Engineer: How does a binder cover exposed aromatic and aliphatic side chains while satisfying the charged residues around them? That is the problem at this mostly helical site on a Saprospiraceae toxin.

The target is: MRFTFEISKLALNDLDEIWKYTAQQWSKQQANKYYKEIFQLINEICNNSELGKSIDEVKNGHRRINVKSHMIVYKIVNEKIYIDRILHQKMDIEKHLIE

The starting nanobody is: EVQLLESGGGEVQPGGSLRLSCAASGFTVGNEVMSWYRQAPGKQREWVSEILPLGRINYAESVKGRFTISRDNAKNTLYLQMSSLRAEDTAVYYCAKLDDESDDPDAYHWGQGTLVTVKP

In silico complex, binder last:
């Protein structure tokens, strides 16, 4: 069963920052490729919602999964995937999930 | 196959307005970096505006406040609303899609262009 998804305002800003950084460091082509890879993984999560690793000890009901140098932090509510953040893998999850 | 078909060009008086359209097929405009470029006679093609997949919009300084890029994902169409047109805006306008399958950082898929002429 495939779920739908929704991306939070914070995660949209995370994506915008990732795109800008990648385009500056490499190229718009690489930024767009990475953007598409992130969305491909989100679609995979929609097909298998428990694909990410549980992080209940950090924030109840949340999961994380890596995509290259970043991690997607998400939750599942009523057969819908909520993408909360897309953080660099070296970031402290607790510090950036204050909501 | 990627196809881009521009329309809406024509003659207009200084200070006038035109809306250009770019009908796209073979991909979803909302998932791509989409751009408008223009080329005046005897000049190099120059970037005018772009819209990114997440909706961020950028304009060349020469057109800020006068041109508006937008898209309609349901119609798979990119638009350029041009107002306060000046003689220096006379050019062939091209719709472009970033070619992210190429290693060339300047690779785009181009439409055939639509001519905009600003004259008295």
């Amino acid at each position: 069963m495939r779920f739908t998804f929704e991306i939070s305002k914070l995660a949209l800003n995370d994506l915008d920052e990732i795109w800008k950084y990648t385009a500056q460091q490499w190229s718009k082509q690489q930024a767009n490729k990475y953007y598409k890879e992130i969305f491909q993984l989100i679609n995979e999560i929609c097909n298998n919602s428990e694909l990410g690793k549980s992080i209940d000890e950090v924030k109840n009901g949340h999961r994380r999964i890596n995509v290259k140098s970043h991690m997607i932090v998400y939750k599942i509510v009523n057969e819908k995937i909520y993408i909360d953040r897309i953080l660099h893998q070296k970031m402290d999850i607790e510090k950036h999930l204050i909501e | 196959e990627v196809q881009l078909l521009e329309s809406g060009g024509g003659e207009v008086q200084p200070g006038g307005s035109l809306r250009l359209s770019c009908a796209a097929s073979g991909f979803t405009v909302g998932n791509e970096v989409m751009s408008w470029y223009r080329q005046a006679p005897g000049k190099q093609r120059e970037w005018v505006s772009e819209i990114l997949p997440l909706g961020r919009i950028n304009y060349a300084e020469s057109v800020k406040g006068r041109f508006t890029i937008s898209r309609d994902n349901a119609k798979n169409t990119l638009y350029l609303q041009m107002s306060s047109l000046r003689a220096e805006d006379t050019a062939v306008y091209y719709c472009a899609k970033l070619d992210d399958e190429s290693d060339d950082p300047d690779a785009y898929h181009w439409g055939q262009g639509t001519l905009v002429t600003v004259k008295p």

Analyst: Every structure and outcome here is computed, with effects judged by comparing modelled interfaces rather than by measurement. Numbering is sequential along each chain, not an antibody scheme.

Engineer: Take binder mutations p.Arg56Tyr in CDR2 and p.Tyr108Phe in CDR3.

Analyst: Arg56 pairs with target Asp16 but lies against the like-charged Lys20; binder Tyr108 has no steady partner. The variant is predicted to bind worse than the start, which remains the incumbent. No reliable pose emerges, possibly because the salt bridge is gone.

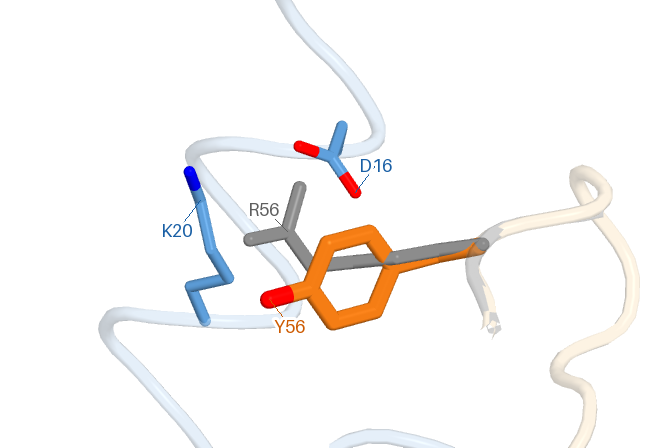
Here p.Arg56Tyr is overlaid on the earlier pose near Asp16 and Lys20, with the old side chain gray, the new orange and target residues blue. Dashes in these pictures mark polar contacts in a single prediction; a bond that most other predictions lack is treated as absent in the text.

Engineer: What about p.Pro53Ile with p.Pro105Ala?

Analyst: In CDR2, Pro53 rests on target Tyr35; in CDR3, Pro105's backbone hydrogen-bonds to target Gln29. Predicted binding is worse and the placement uncertain. Removing both prolines may loosen the loops.

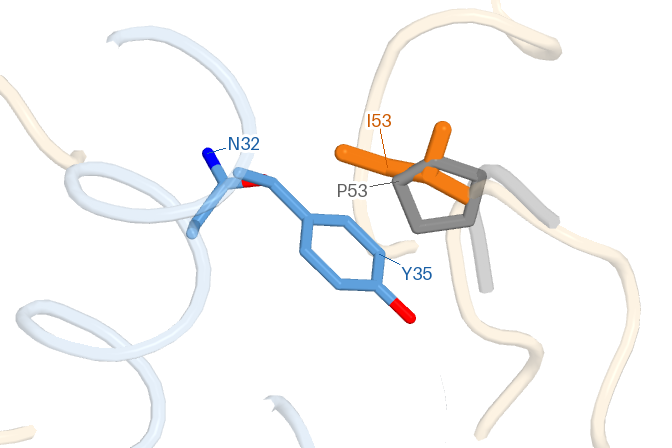
Mutation p.Pro53Ile is shown beside target Asn32 and Tyr35.

Engineer: And p.Asp99Thr with p.Asp100Glu, in CDR3?

Analyst: Asp99 grazes target Gln29, while Asp100 touches target Gln29 and Lys33, hydrogen-bonds to Asn32 and pairs with Lys36. This variant is predicted to bind worse, without a dependable pose. Perhaps that network needs aspartate's shorter reach.

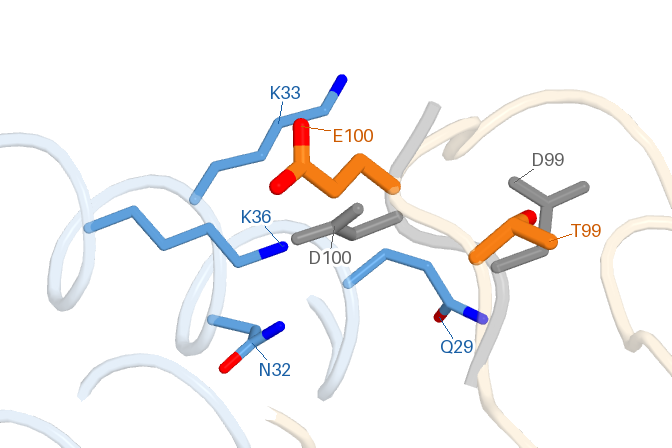
Overlaid on the earlier pose, p.Asp99Thr and p.Asp100Glu face target Gln29, Asn32, Lys33 and Lys36.

Engineer: How about p.Val33Ser and p.Asp106Tyr?

Analyst: Val33, in CDR1, brushes target Trp19 and Asn32; Asp106, in CDR3, brushes target Gln29. The prediction is worse binding. No clear pose results, and such faint contacts don't explain why.

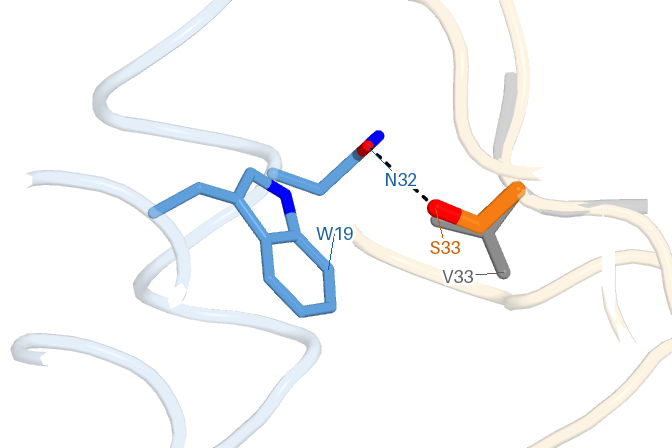
Target Trp19 and Asn32 appear with p.Val33Ser.

Engineer: What do p.Leu54Met and p.Asp100Trp do?

Analyst: Leu54, in CDR2, lies against target Leu15 and Tyr35, and Asp100 pairs with target Lys36. The variant is predicted to bind worse. Its placement is unresolved; losing the carboxylate is one plausible cause.

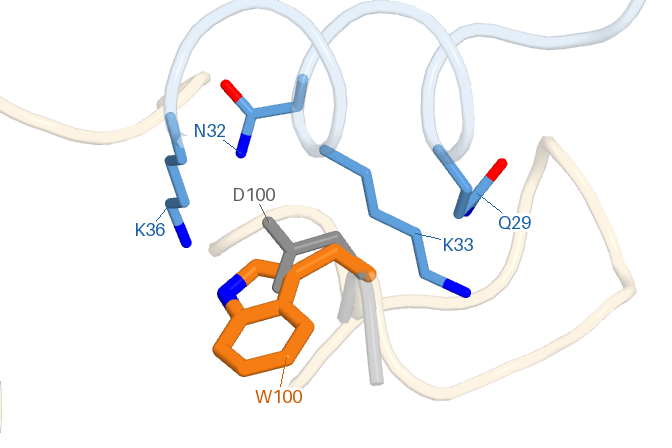
On the earlier pose, p.Asp100Trp is overlaid near target Gln29, Asn32, Lys33 and Lys36.

Engineer: And p.Leu52Phe with p.Leu54Asn?

Analyst: These CDR2 leucines cover target Trp19, Leu15 and Tyr35. Modelled binding is worse, with no trustworthy pose. Polar asparagine may suit that greasy patch poorly, though neither mutation is isolated.

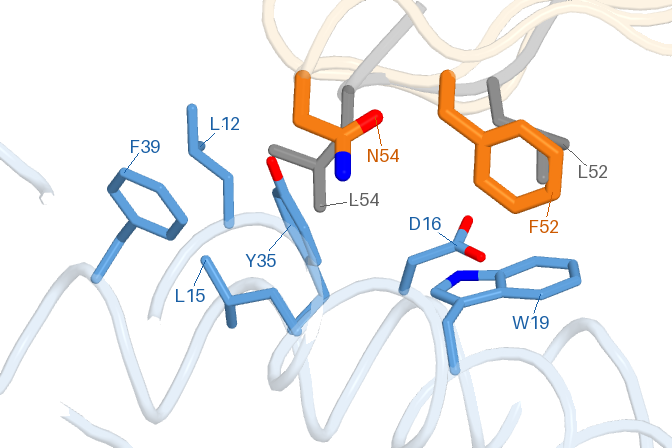
Mutations p.Leu52Phe and p.Leu54Asn appear among target Leu15, Trp19, Tyr35 and Phe39.

Engineer: What of p.Ser102Thr and p.Asp104Asn?

Analyst: Both CDR3 residues skim target Gln29. Predicted binding is about the same, so the start stays. Thr102 grazes target Gln29 and Lys33, and Asn104's backbone hydrogen-bonds to Gln29, perhaps merely replacing a bond to water.

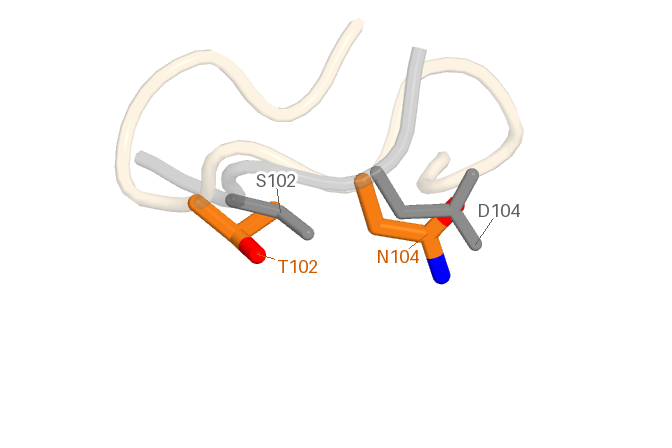
Mutations p.Ser102Thr and p.Asp104Asn have no target residue close enough to draw.

Engineer: Consider p.Arg56Phe with p.Leu98Phe.

Analyst: Arg56 sits by target Asp16 and Lys20; Leu98, in CDR3, touches target Lys28 and Gln29. This variant is predicted to bind far better and becomes the incumbent. The pose shifts: Phe56 meets target Leu12, Leu15, Asp16 and Tyr35, and Phe98 meets target Asn32 and Lys33. Binder Asn31 reaches target Phe39, and binder Val33 settles on target Asn32 and Lys36, while binder Leu52 and Leu54 leave their former partners. Nonpolar burial probably outweighs the lost salt bridge, but neither mutation can be credited alone.

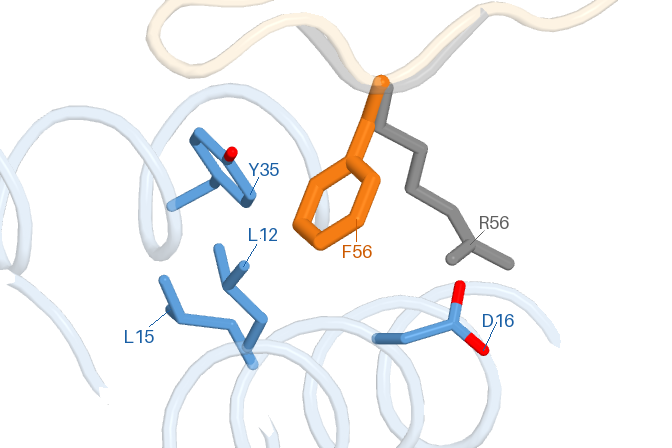
With the old binder overlaid on the new pose, p.Arg56Phe faces target Leu12, Leu15, Asp16 and Tyr35.

Engineer: From there, p.Pro53Glu and p.Asp100Pro?

Analyst: Pro53 now touches target Tyr35 and Phe39, its backbone hydrogen-bonding to Tyr35; Asp100 still pairs with target Lys36. Predicted binding is far worse, with no credible pose. Placing a charge against aromatic rings and deleting a salt bridge could both hurt.

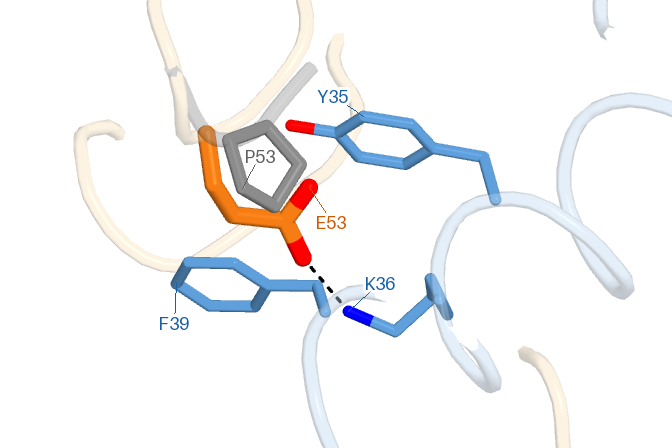
Target Tyr35, Lys36 and Phe39 are drawn around p.Pro53Glu.

Engineer: What about p.Phe56Leu and p.Asn58His, in CDR2?

Analyst: Phe56 covers target Leu12, Leu15, Asp16 and Tyr35, and Asn58 touches target Trp19. The pair is predicted to bind better and is carried forward. Leu56 contacts target Asp16, Trp19 and Tyr35, while His58 stays on Trp19. Together they may fit around the indole more snugly.

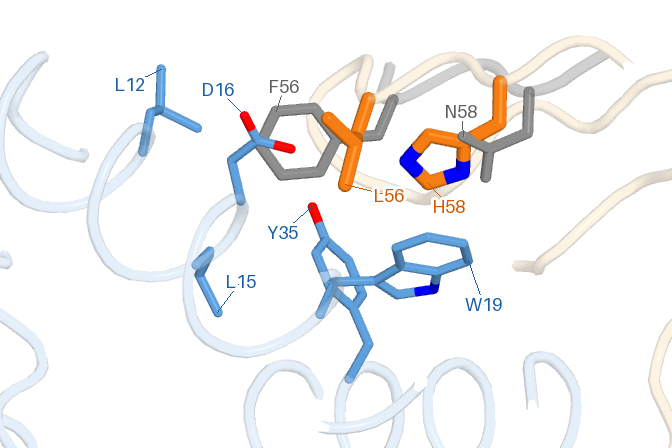
Mutations p.Phe56Leu and p.Asn58His appear with target Leu12, Leu15, Asp16, Trp19 and Tyr35.

Engineer: And p.Leu52Phe with p.Pro53Leu?

Analyst: Both old residues lean on target Tyr35, Pro53 also on Phe39. Modelled binding is far worse. Those packing contacts persist and Phe52 adds target Trp19, but binder Tyr37 and Glu50 release target Lys28. Proline's rigidity may be what is missed.

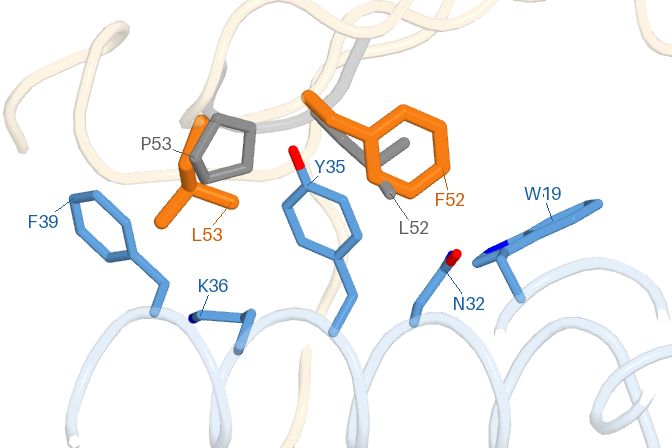
Target Trp19, Tyr35 and Phe39 accompany p.Leu52Phe and p.Pro53Leu.

Engineer: How do p.Leu52Ile and p.Ser102Phe fare?

Analyst: Leu52 touches target Tyr35, and Ser102's backbone hydrogen-bonds to target Lys33. The variant is predicted to bind far worse. Ile52 keeps Tyr35, but Phe102 has no stable partner and binder Val33 leaves target Lys36. The lost bond or isoleucine's branching could be responsible.

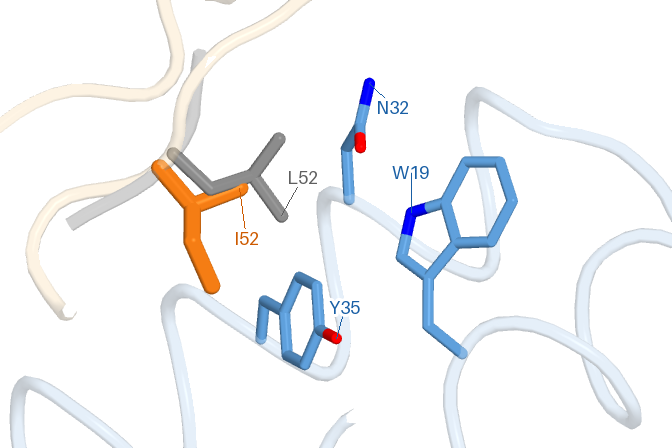
Mutation p.Leu52Ile is shown with target Trp19, Asn32 and Tyr35.

Engineer: What of p.Leu54Val and p.Asp106Ser?

Analyst: Leu54 reaches target Phe5, Ile7, Leu12 and Phe39; Asp106 grazes target Gln29. Far worse binding is predicted. Ser106 still grazes Gln29, while Val54 gains target Tyr35 but loses Phe5 and Phe39, suggesting it is too short for this hydrophobic patch.

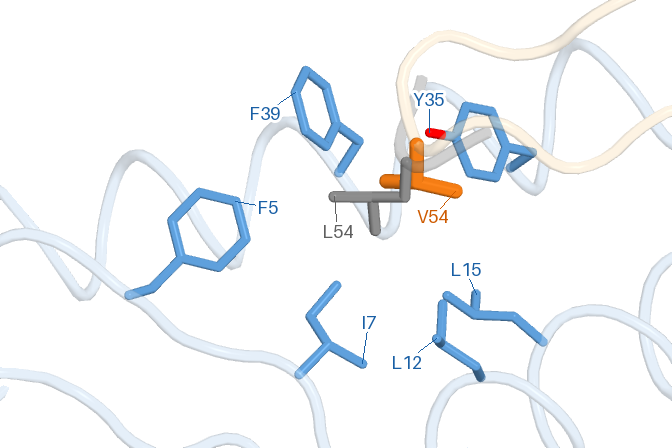
Target Phe5, Ile7, Leu12, Tyr35 and Phe39 surround p.Leu54Val.

Engineer: And p.Leu52Phe with p.Tyr108Asn?

Analyst: Leu52 rests on target Tyr35, and Tyr108 now on target Gln29. Predicted binding hardly changes, so the incumbent stays. Phe52 spans target Trp19, Asn32 and Tyr35, while Asn108 disengages. Phenylalanine seems tolerable here, although opposing effects could cancel.

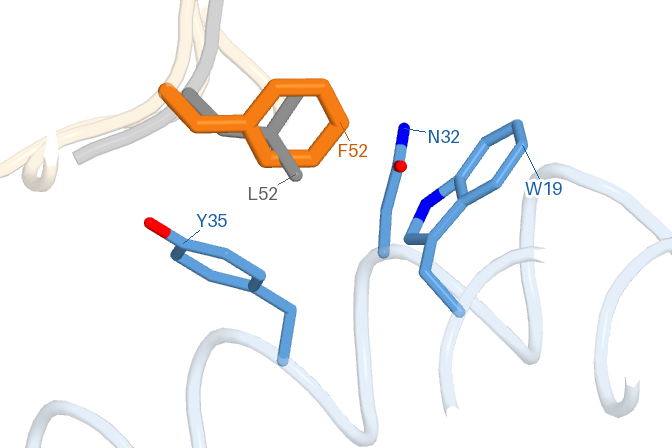
Mutation p.Leu52Phe appears beside target Trp19, Asn32 and Tyr35.

Engineer: What about p.Leu52Trp with p.Tyr108Gln?

Analyst: The same contacts, target Tyr35 and Gln29, are at stake. This variant is predicted to bind far worse and cannot be placed reliably. Tryptophan may simply be too bulky.

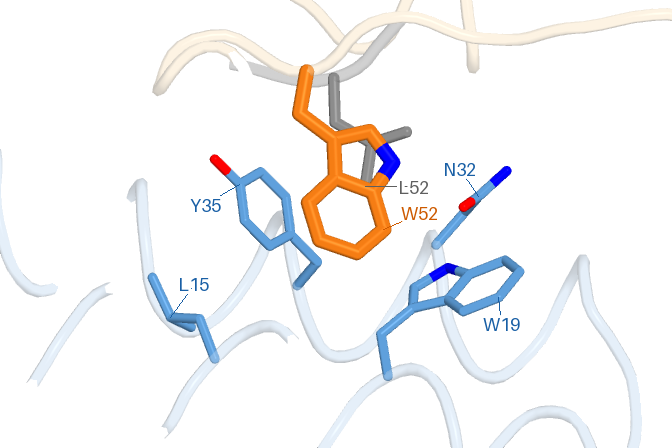
Target Leu15, Trp19, Asn32 and Tyr35 frame p.Leu52Trp.

Engineer: Take p.Glu32Arg and p.Asp106Tyr.

Analyst: Glu32, in CDR1, forms a salt bridge with target Lys36; Asp106 skims target Gln29. Computed binding is far worse. Tyr106 finds no lasting contact, and Arg32 puts positive charge beside Lys36, probably turning attraction into repulsion.

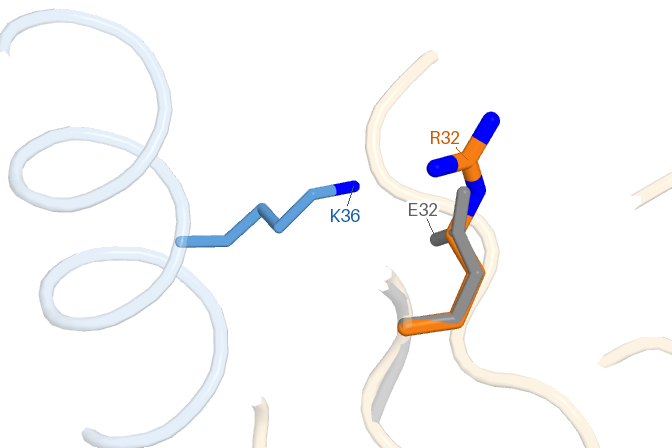
Mutation p.Glu32Arg is drawn with target Lys36.

Engineer: And p.Glu50Val with p.Leu52Phe?

Analyst: Glu50, in CDR2, touches target Lys28 and hydrogen-bonds to Asn32; Leu52 touches target Tyr35. The pair is predicted to bind far worse. Phe52 adds target Trp19, but Val50 only brushes Trp19 and Asn32. Since Phe52 can be tolerated, suspicion falls on losing glutamate's polar contacts.

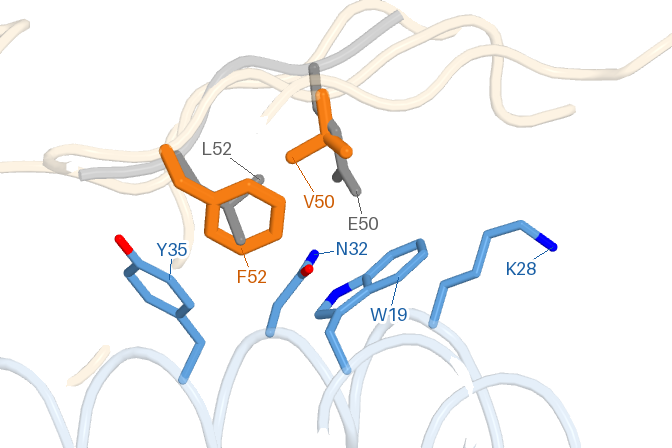
Mutations p.Glu50Val and p.Leu52Phe appear with target Trp19, Lys28, Asn32 and Tyr35.

Engineer: How about p.Pro105Asn and p.Asp106Ser?

Analyst: Both residues graze target Gln29, Pro105 also Gln30. Predicted binding is essentially level, and neither mutation is kept. Asn105 remains peripheral and Ser106 settles against Gln29. Binder Tyr37 and Glu50 release target Lys28 here too, so that loss alone probably doesn't explain other variants' setbacks.

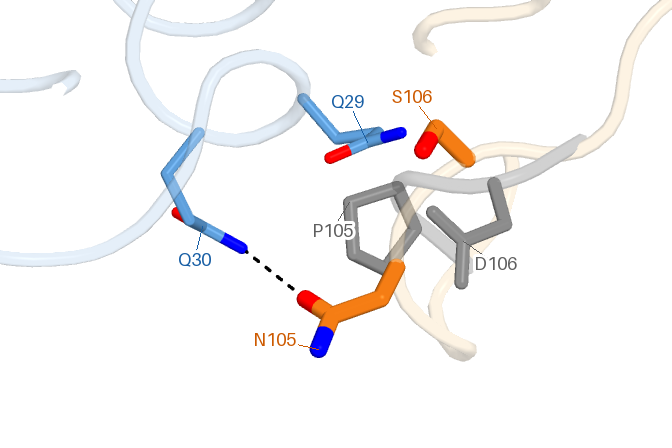
Target Gln29 and Gln30 are shown with p.Pro105Asn and p.Asp106Ser.

Engineer: What do p.Val33Ile and p.Leu56His do?

Analyst: Val33 lies against target Asn32 and Lys36, and Leu56 against target Asp16, Trp19 and Tyr35. The variant is predicted to bind better and becomes the incumbent. Ile33 keeps valine's partners. His56 touches target Leu12, Leu15, Asp16 and Tyr35, hydrogen-bonding to Tyr35 and Leu12's backbone. A polar ring plausibly suits this mixed surface, though isoleucine may contribute.

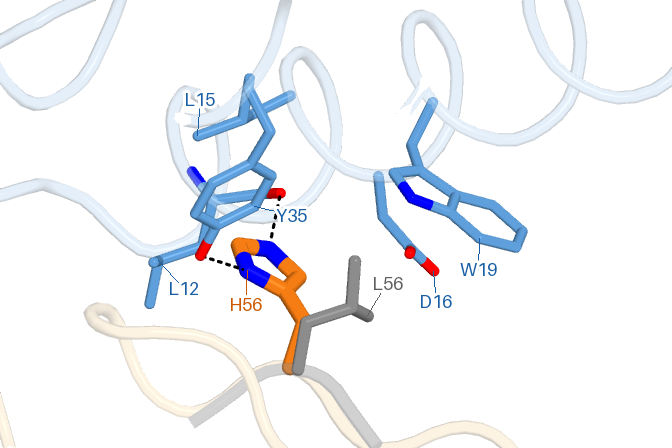
Mutation p.Leu56His appears among target Leu12, Leu15, Asp16, Trp19 and Tyr35.

Engineer: Which design is best overall?

Analyst: That one, predicted to bind far better than the start, with a confidently modelled interface. It carries p.Val33Ile, p.Arg56His, p.Asn58His and p.Leu98Phe: EVQLLESGGGEVQPGGSLRLSCAASGFTVGNEIMSWYRQAPGKQREWVSEILPLGHIHYAESVKGRFTISRDNAKNTLYLQMSSLRAEDTAVYYCAKFDDESDDPDAYHWGQGTLVTVKP

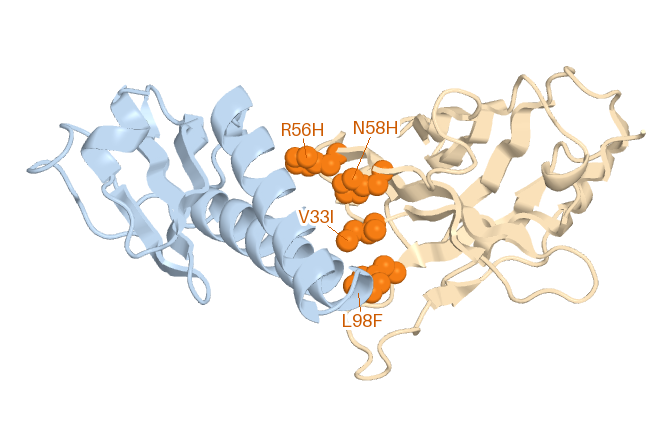
The final complex shows the target pale blue, the binder pale orange and side chains changed from the start as orange spheres.

Engineer: So what does this target want?

Analyst: The predictions favor a nonpolar CDR2 core, with binder Leu52, Pro53 and Leu54 covering target Tyr35, Phe39 and Phe5. Beside it, they favor side chains that both pack and hydrogen-bond: His56 by target Leu12 and Tyr35, and His58 by target Asp16 and Trp19. Hydrophobic Ile33 and Phe98 cover target Asn32 and its neighboring lysines. Binder acids answer the positive charges, Glu32 and Asp100 at target Lys36 and Glu50 at target Lys28.

Because the mutations come in pairs, each preference is an inference. Still, the predictions argue against removing those acids, putting positive charge near target Lys36, replacing binder Pro53, shortening Leu54 or crowding position 52 with tryptophan.